# A minibinder along the strand edge of a DUF2513 protein

An exposed strand is an awkward thing to bind: its backbone needs hydrogen-bond partners, while the side chains around it mix oily patches with charges that are costly to take out of water. That was the problem posed by this site on a DUF2513 domain-containing protein from Vibrionales.

Target sequence: MRIDVQYISSLLSVFLESDTAHITLSVLENAGVKIYTDDRKGLDEKFVFHAQLLVENGLVSDKDLRSDSLNTFGISYNKSGGTIVERDVRLTQQGHDFASALNNKEVLEKLKTELTNAPFRVLFDGSQKLLEHYLTKKLDALLA

Starting 63-residue minibinder: GQSVTFNLNDAKKIDGLYVVRFFNDDPPVLAAHFDKSGIYKLDDKYSAEVKIDGDIATVTLLN

Predicted complex (target, then binder):
């Protein structure tokens, strides 16, 4: 499965739009993130892939600042399935930086068109550089 | 069955209740809602046994 930067932008925006310091998987689902398969027998593979990517890269954590597995989201696997406990999940500083950059329409569109299939590190670093570029342009216009 | 053990201080309540969801290949995702120890019927086939000892909860899917 390939990284979908539009999907990541949509997922992370739920954190930005919340008035709380933390959210849960139920909040993500209620905001329209597909957590479960259509038959609700398992977890959506696109969600699992991107959730693991967010955890692996330290973009999300639990309330105790741990980011080591899908258990950050309250997800635990076993031999015959798994469990989900409602847990508080937050954006880390890097998660907030990425979410803020992807929330800029110009940054998001540039990443989608110019950095197609780029590794995560390139997408992250590119998002920061693009956001800085557009904010600098905005500041220059304001000072005119 | 499936079982999970967790610290209640790490969990979030929804409408005053803790929520544990079980997923596997046969039934759709089942949810147990609880605030104390007990046995909670989830559907015609499954129940959840909740054991709370201090801050530690163990929730087990029963068939």
């Amino acid at each position: 499965m390939r990284i979908d930067v539009q999907y990541i932008s949509s997922l992370l925006s739920v954190f930005l739009e919340s008035d709380t310091a933390h959210i849960t998987l139920s909040v993500l689902e209620n905001a329209g993130v597909k957590i479960y398969t259509d038959d609700r027998k398992g977890l959506d593979e696109k969600f699992v892939f991107h959730a693991q990517l967010l955890v692996e890269n330290g973009l999300v954590s639990d309330k105790d600042l741990r980011s080591d597995s899908l258990n950050t989201f309250g997800i635990s696997y076993n031999k015959s399935g798994g469990t989900i406990v409602e847990r508080d999940v937050r954006l880390t500083q890097q998660g907030h930086d990425f979410a803020s950059a992807l929330n800029n329409k110009e940054v998001l569109e540039k990443l989608k068109t110019e950095l197609t299939n780029a590794p995560f590190r390139v997408l992250f670093d590119g998002s920061q550089k693009l956001l800085e570029h557009y904010l600098t342009k905005k500041l220059d216009a304001l000072l005119a | 069955g499936q079982s999970v053990t967790f610290n209640l201080n790490d969990a979030k309540k929804i409408d005053g209740l803790y929520v544990v969801r079980f997923f596997n290949d046969d039934p759709p995702v089942l949810a147990a809602h609880f605030d104390k120890s007990g046995i909670y019927k989830l559907d015609d086939k499954y129940s959840a046994e909740v054991k709370i000892d201090g801050d530690i909860a163990t929730v087990t899917l029963l068939n």

All structures and outcomes here came from prediction, with no affinity ever measured. Each mutant was built on the parent sequence, meaning the best design up to that point, and was judged against it.

## The paired strand and its flanks

The binder's second strand paired with the target's backbone at G82, I84 and E86. R21M and N24E both fell on this strand, where R21 formed a salt bridge with target E86 and a hydrogen bond with S26, and N24 only grazed the target. Predicted engagement waned sharply. M21 kept the backbone bond and rested against target I84, but both polar side-chain contacts were gone. Losing the E86 link probably mattered, though N24E may have contributed.

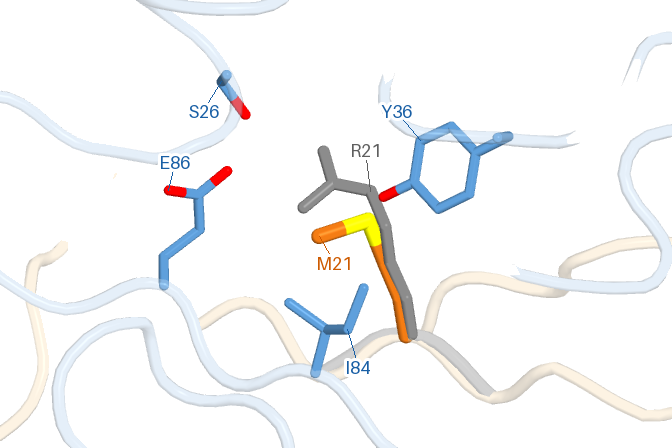
R21M near target S26, I84 and E86, with the old side chain gray, the new one orange and target residues blue. The close-ups each come from a single predicted structure, whose polar contacts are dashed; only those that persist from model to model count as bonds in the text.

F6M and K12Y changed a first-strand ring that lay on target V85 and a loop lysine that touched target T24, E86 and D88. Set against the parent sequence, this mutant was a far weaker predicted binder. It could not be placed reliably on the target, so there were no new contacts to interpret.

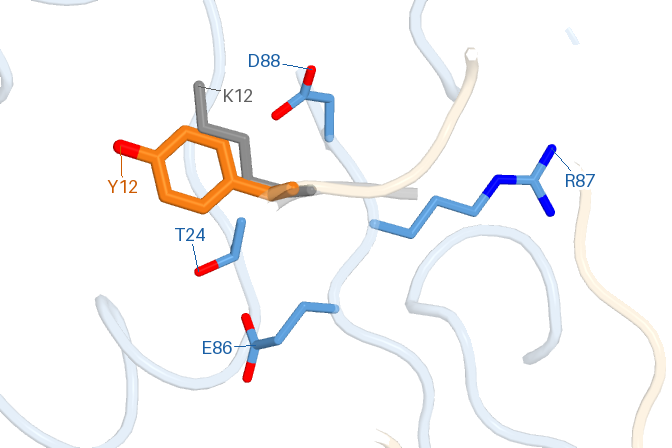
K12Y near target T24, E86, R87 and D88.

Q2V and D10N altered two binder loop residues: Q2 skimmed the target around N78, and D10 sat near the like charge of target D64. According to the prediction, the pair made the binder much worse at holding the target. N10 gained a backbone hydrogen bond with target R87, and binder F23 lost touch with target G81. These small shifts did not explain the loss.

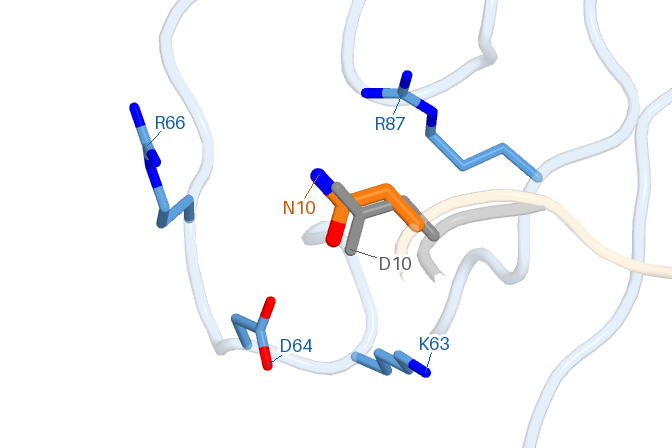
D10N near target K63, D64, R66 and R87.

V19I and R21Y replaced two binder residues bonded to target E86, the valine through its backbone and the arginine through its charge. Modelled binding was impaired. Both new side chains leaned on E86, and Y21 still hydrogen-bonded to target S26. Packing against the glutamate was apparently a poor substitute for a polar bond to it.

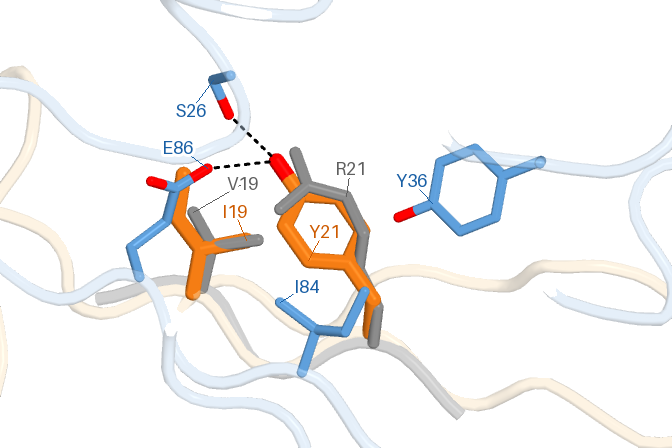
R21Y and V19I near target S26, I84 and E86.

## The hairpin and its turn

F23L and P28G lay on either side of the turn between the binder's second and third strands. F23 spread across target L43, Y77 and G81 through I84, while P28 rested on target R40. Predicted engagement intensified, and this mutant became the parent sequence. L23 kept target L43 and Y77 and added G42, G28 made little contact, and binder D25 gained a backbone hydrogen bond with target K41. Glycine's flexibility may have let the turn settle, but neither mutation was tested alone.

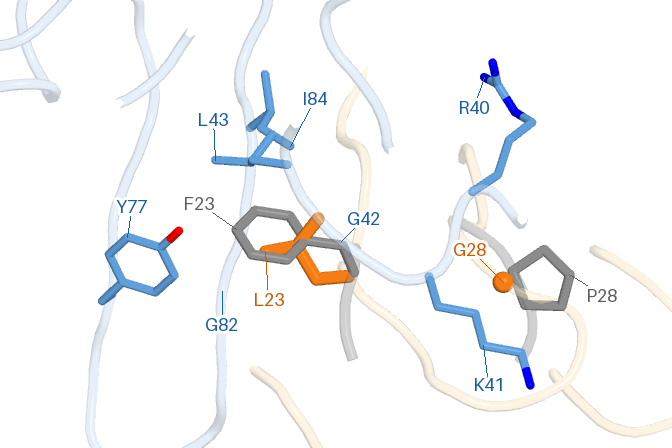
F23L and P28G near target R40, K41, L43 and Y77.

L23F restored the ring where leucine had touched target G42, L43, Y77 and G82, and P27T replaced a proline with no lasting target contact. The mutant was a stronger predicted binder than its parent, and both mutations were carried forward. F23 recovered target G81, T83 and I84, while T27 stayed out of contact. Binder Q2 also bonded to target N78, and binder V29 settled against target R40. The broader ring, a less constrained hairpin or both could have been responsible.

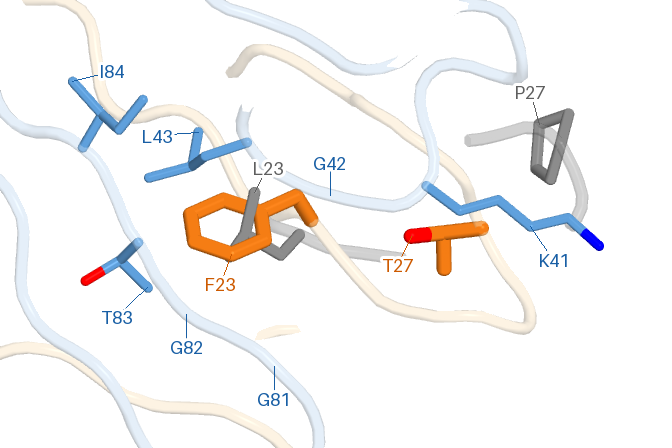
L23F and P27T near target L43, G82, T83 and I84.

R21H and N24W exchanged the arginine that held target S26 and E86 and the asparagine that brushed target K41, S80 and G81. The prediction made this binder far worse at holding the target. H21 retained only its backbone bond to target I84, W24 found little to touch, and binder D25 lost its bond to K41. A bulky indole beside the turn may have disturbed the hairpin, on top of the lost polar contacts.

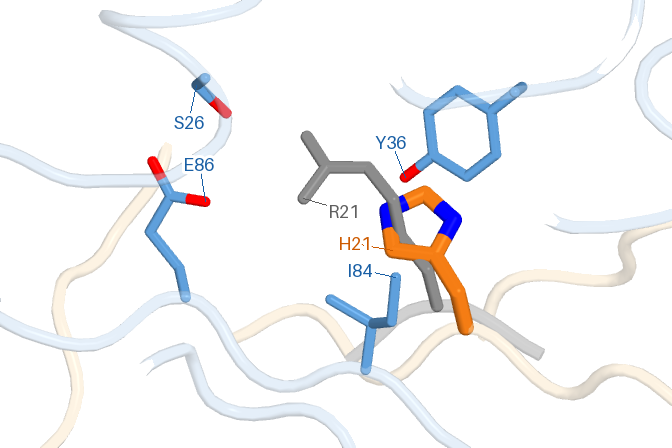
R21H near target S26, Y36, I84 and E86.

D25P changed the turn residue bonded to target K41, and A31S a third-strand residue without a stable contact. Computed binding was severely impaired. P25 kept the bond and S31 made no steady contact, but binder Q2 let go of target N78, and binder F23 traded target G81 for Y36. Proline may have reshaped the turn, and it also removed a negative charge near a basic target loop.

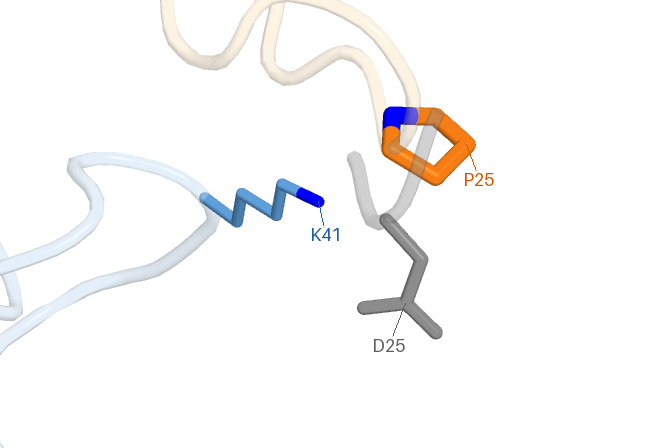
D25P beside target K41.

F23I and V29F replaced the ring lying on target L43 and Y77 and the valine that touched target Y36 and paired with the backbone of R40. Predicted engagement fell steeply. I23 no longer reached target Y77, T83 or I84, and F29 still touched Y36 and R40 but lost the backbone bond. Isoleucine's branching close to the backbone and the added bulk at binder position 29 were both plausible causes.

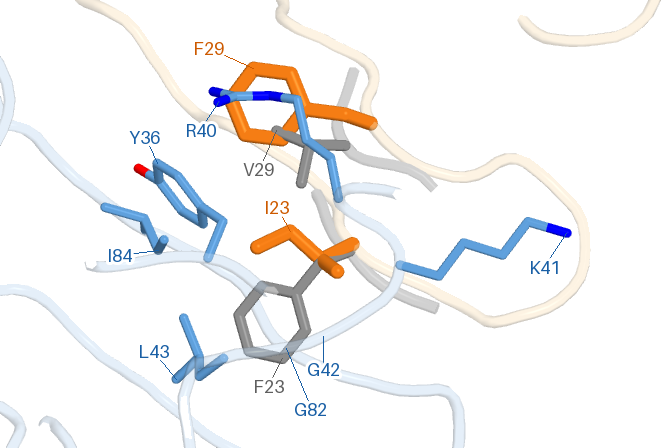
F23I and V29F near target Y36, R40, L43 and I84.

## Around target I84 and E86

V19L and R21A enlarged the valine paired with target E86 and cut back the arginine that reached S26 and E86. Against the parent sequence, this was a weaker predicted binder. L19 added packing on E86, while A21 kept only the backbone bond to target I84. Again, hydrocarbon beside the glutamate did not seem to make up for a polar partner.

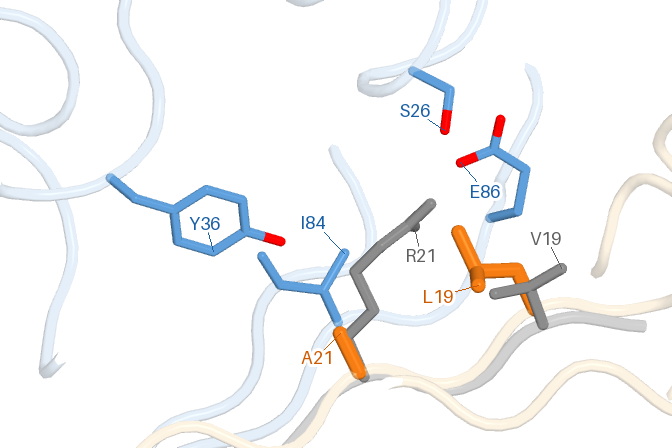
R21A and V19L near target S26, I84 and E86.

R21H and A31S brought together two earlier mutations, one at the arginine bridging to target E86 and one at an alanine clear of the target. According to the prediction, they made the binder better at holding the target, and both entered the parent sequence. This time H21 packed against target I84 and E86 and hydrogen-bonded to E86, plausibly combining a snug fit with a polar bond. S31 still had no steady contact. In hindsight, suspicion for the earlier losses shifted toward N24W and D25P, although this gain could not be assigned to either mutation alone.

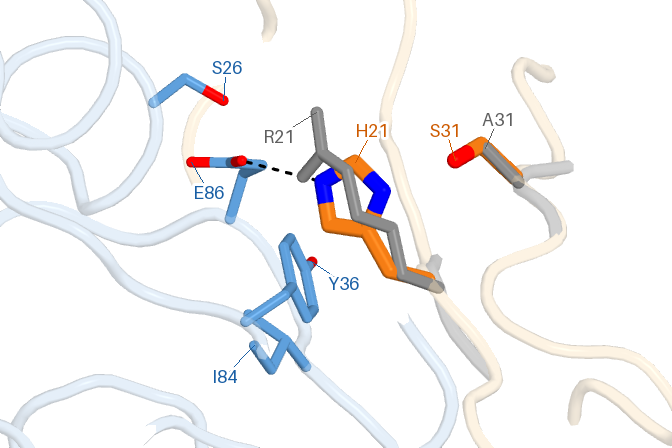
R21H and A31S, with target S26, Y36, I84 and E86.

V4W and H21M replaced a first-strand valine resting on target T83 and V85 and the histidine bonded to E86. Modelled engagement waned greatly. W4 touched target G82 and T83 but left V85, M21 offered nothing to E86, and the binder's D10 and K12 rearranged around target R87. Either a poor fit of tryptophan or the missing hydrogen bond could have accounted for the drop.

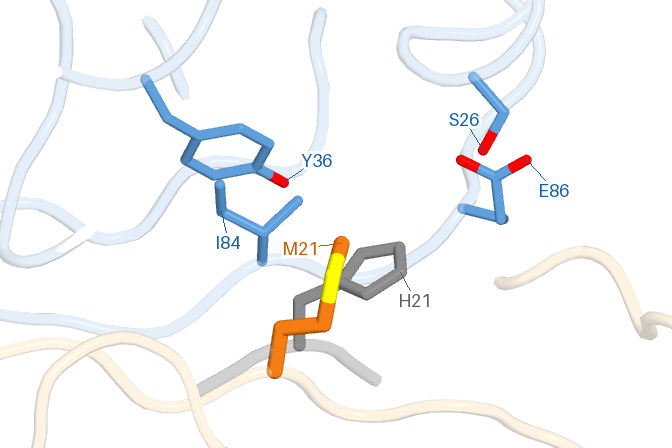
H21M near target S26, I84 and E86.

K12R and F23M changed the lysine now salt-bridged to target D88 and the ring covering the target's L43 and Y77 patch. The mutant was computed to be a weaker binder than its parent. R12 reproduced the lysine's contacts, whereas M23 gained target Y36 and lost K41, G81 and Y77. That pointed tentatively to methionine, since isoleucine had also missed Y77 and leucine had kept it.

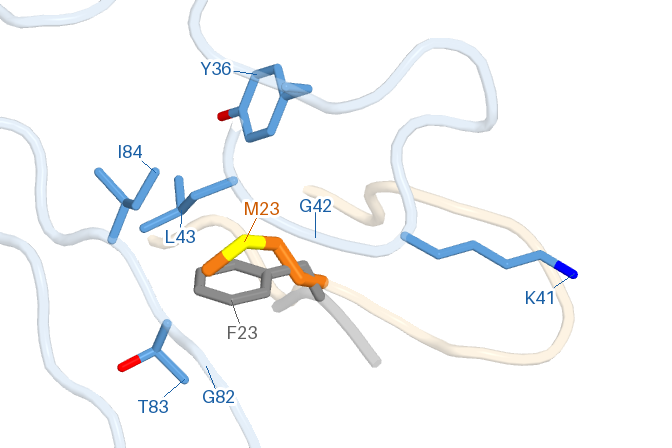
F23M near target Y36, L43, T83 and I84.

I14H and H21P altered two binder neighbours of target E86, a loop isoleucine lying against it and the histidine bonded to it. The model gave greatly impaired binding. H14 made its own hydrogen bond to E86, but P21 touched only target I84, and binder D10 lost its salt bridge with target R66 and its bond to R87. Although a backbone bond to I84 survived, proline lacks an amide hydrogen and probably strained the strand.

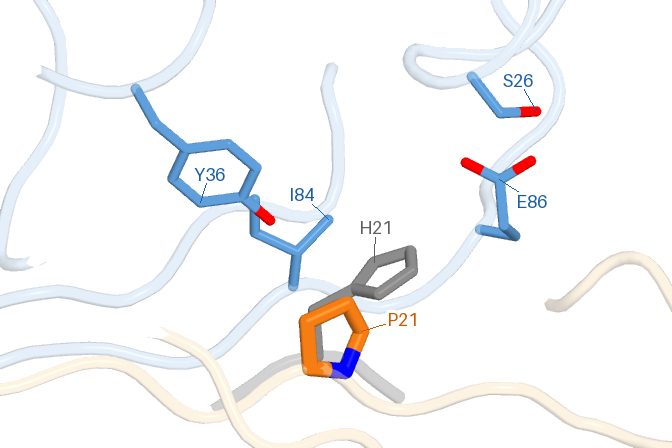
H21P near target S26, I84 and E86.

## The loop facing target R87

A11L and D25L replaced a loop alanine in glancing contact with target V85, E86 and R87, and the turn aspartate bonded to target K41. Predicted engagement dropped sharply. L11 pressed against V85 and R87, and L25 kept the backbone bond. However, binder V4 lost V85, and binder D10 and K12 lost contacts with R87. The larger residue may have wedged its neighbours away, and removing the turn's charge may have added to the cost.

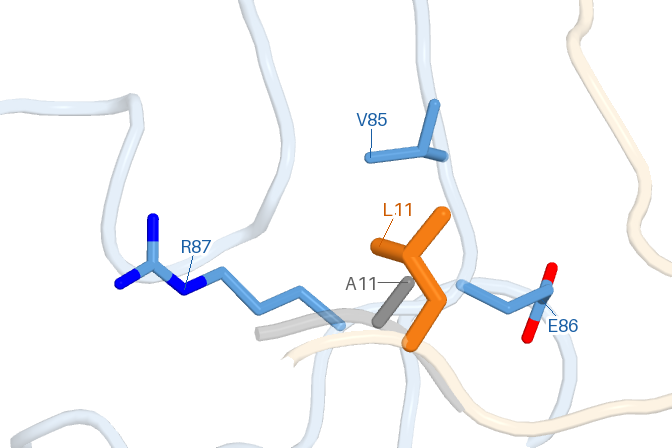
A11L near target V85, E86 and R87.

A11K and F22Y changed the same alanine and a second-strand ring that lay on target T83. Compared with the parent sequence, the mutant was a much weaker predicted binder. Y22 still lay on T83, while K11 met target V85 and R87, bringing two positive charges together. Binder N9 lost its bond to target K63, and D10 its links to target R66 and R87. Crowding and repulsion in the loop were the likelier explanation.

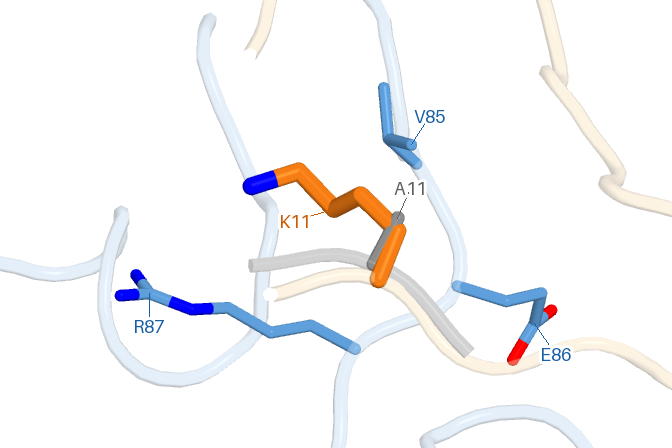
A11K near target V85, E86 and R87.

## The interface as a whole

The best design was the mutant made by R21H with A31S, which also inherited P27T and P28G. It was predicted to bind far better than the starting design, and its interface was modelled with confidence.

Final sequence: GQSVTFNLNDAKKIDGLYVVHFFNDDTGVLSAHFDKSGIYKLDDKYSAEVKIDGDIATVTLLN

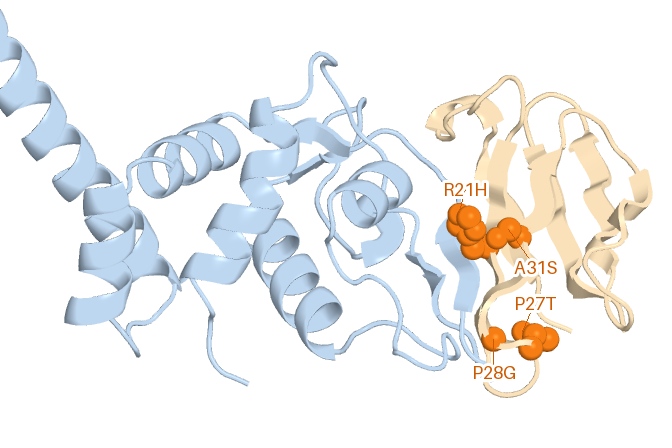
The final complex, with the target pale blue, the binder pale orange and side chains that differ from the start as orange spheres.

The predictions favored a binder anchored by backbone pairing, with its positions 12 and 19 on target E86, 21 on I84, 23 on G82 and 29 on R40. Because mutations came in pairs, the side-chain preferences remained inferences. Binder position 21 did best with a polar bond to target E86, from histidine or arginine. Position 23 called for a hydrophobic group reaching both target L43 and Y77, with phenylalanine covering more than leucine.

Around that core, the favored binder kept V4 and F6 on target V85, V29 on Y36, and a small residue at its own position 11. Its D10 and K12 supplied opposite charges for target R66 and D88, and its hairpin kept N24 and D25 while shedding both prolines. The predictions argued against proline in the paired strand or turn, a nonpolar residue at binder position 21, and added bulk at 4, 11, 24 or 29, which came with the loss of contacts already in place.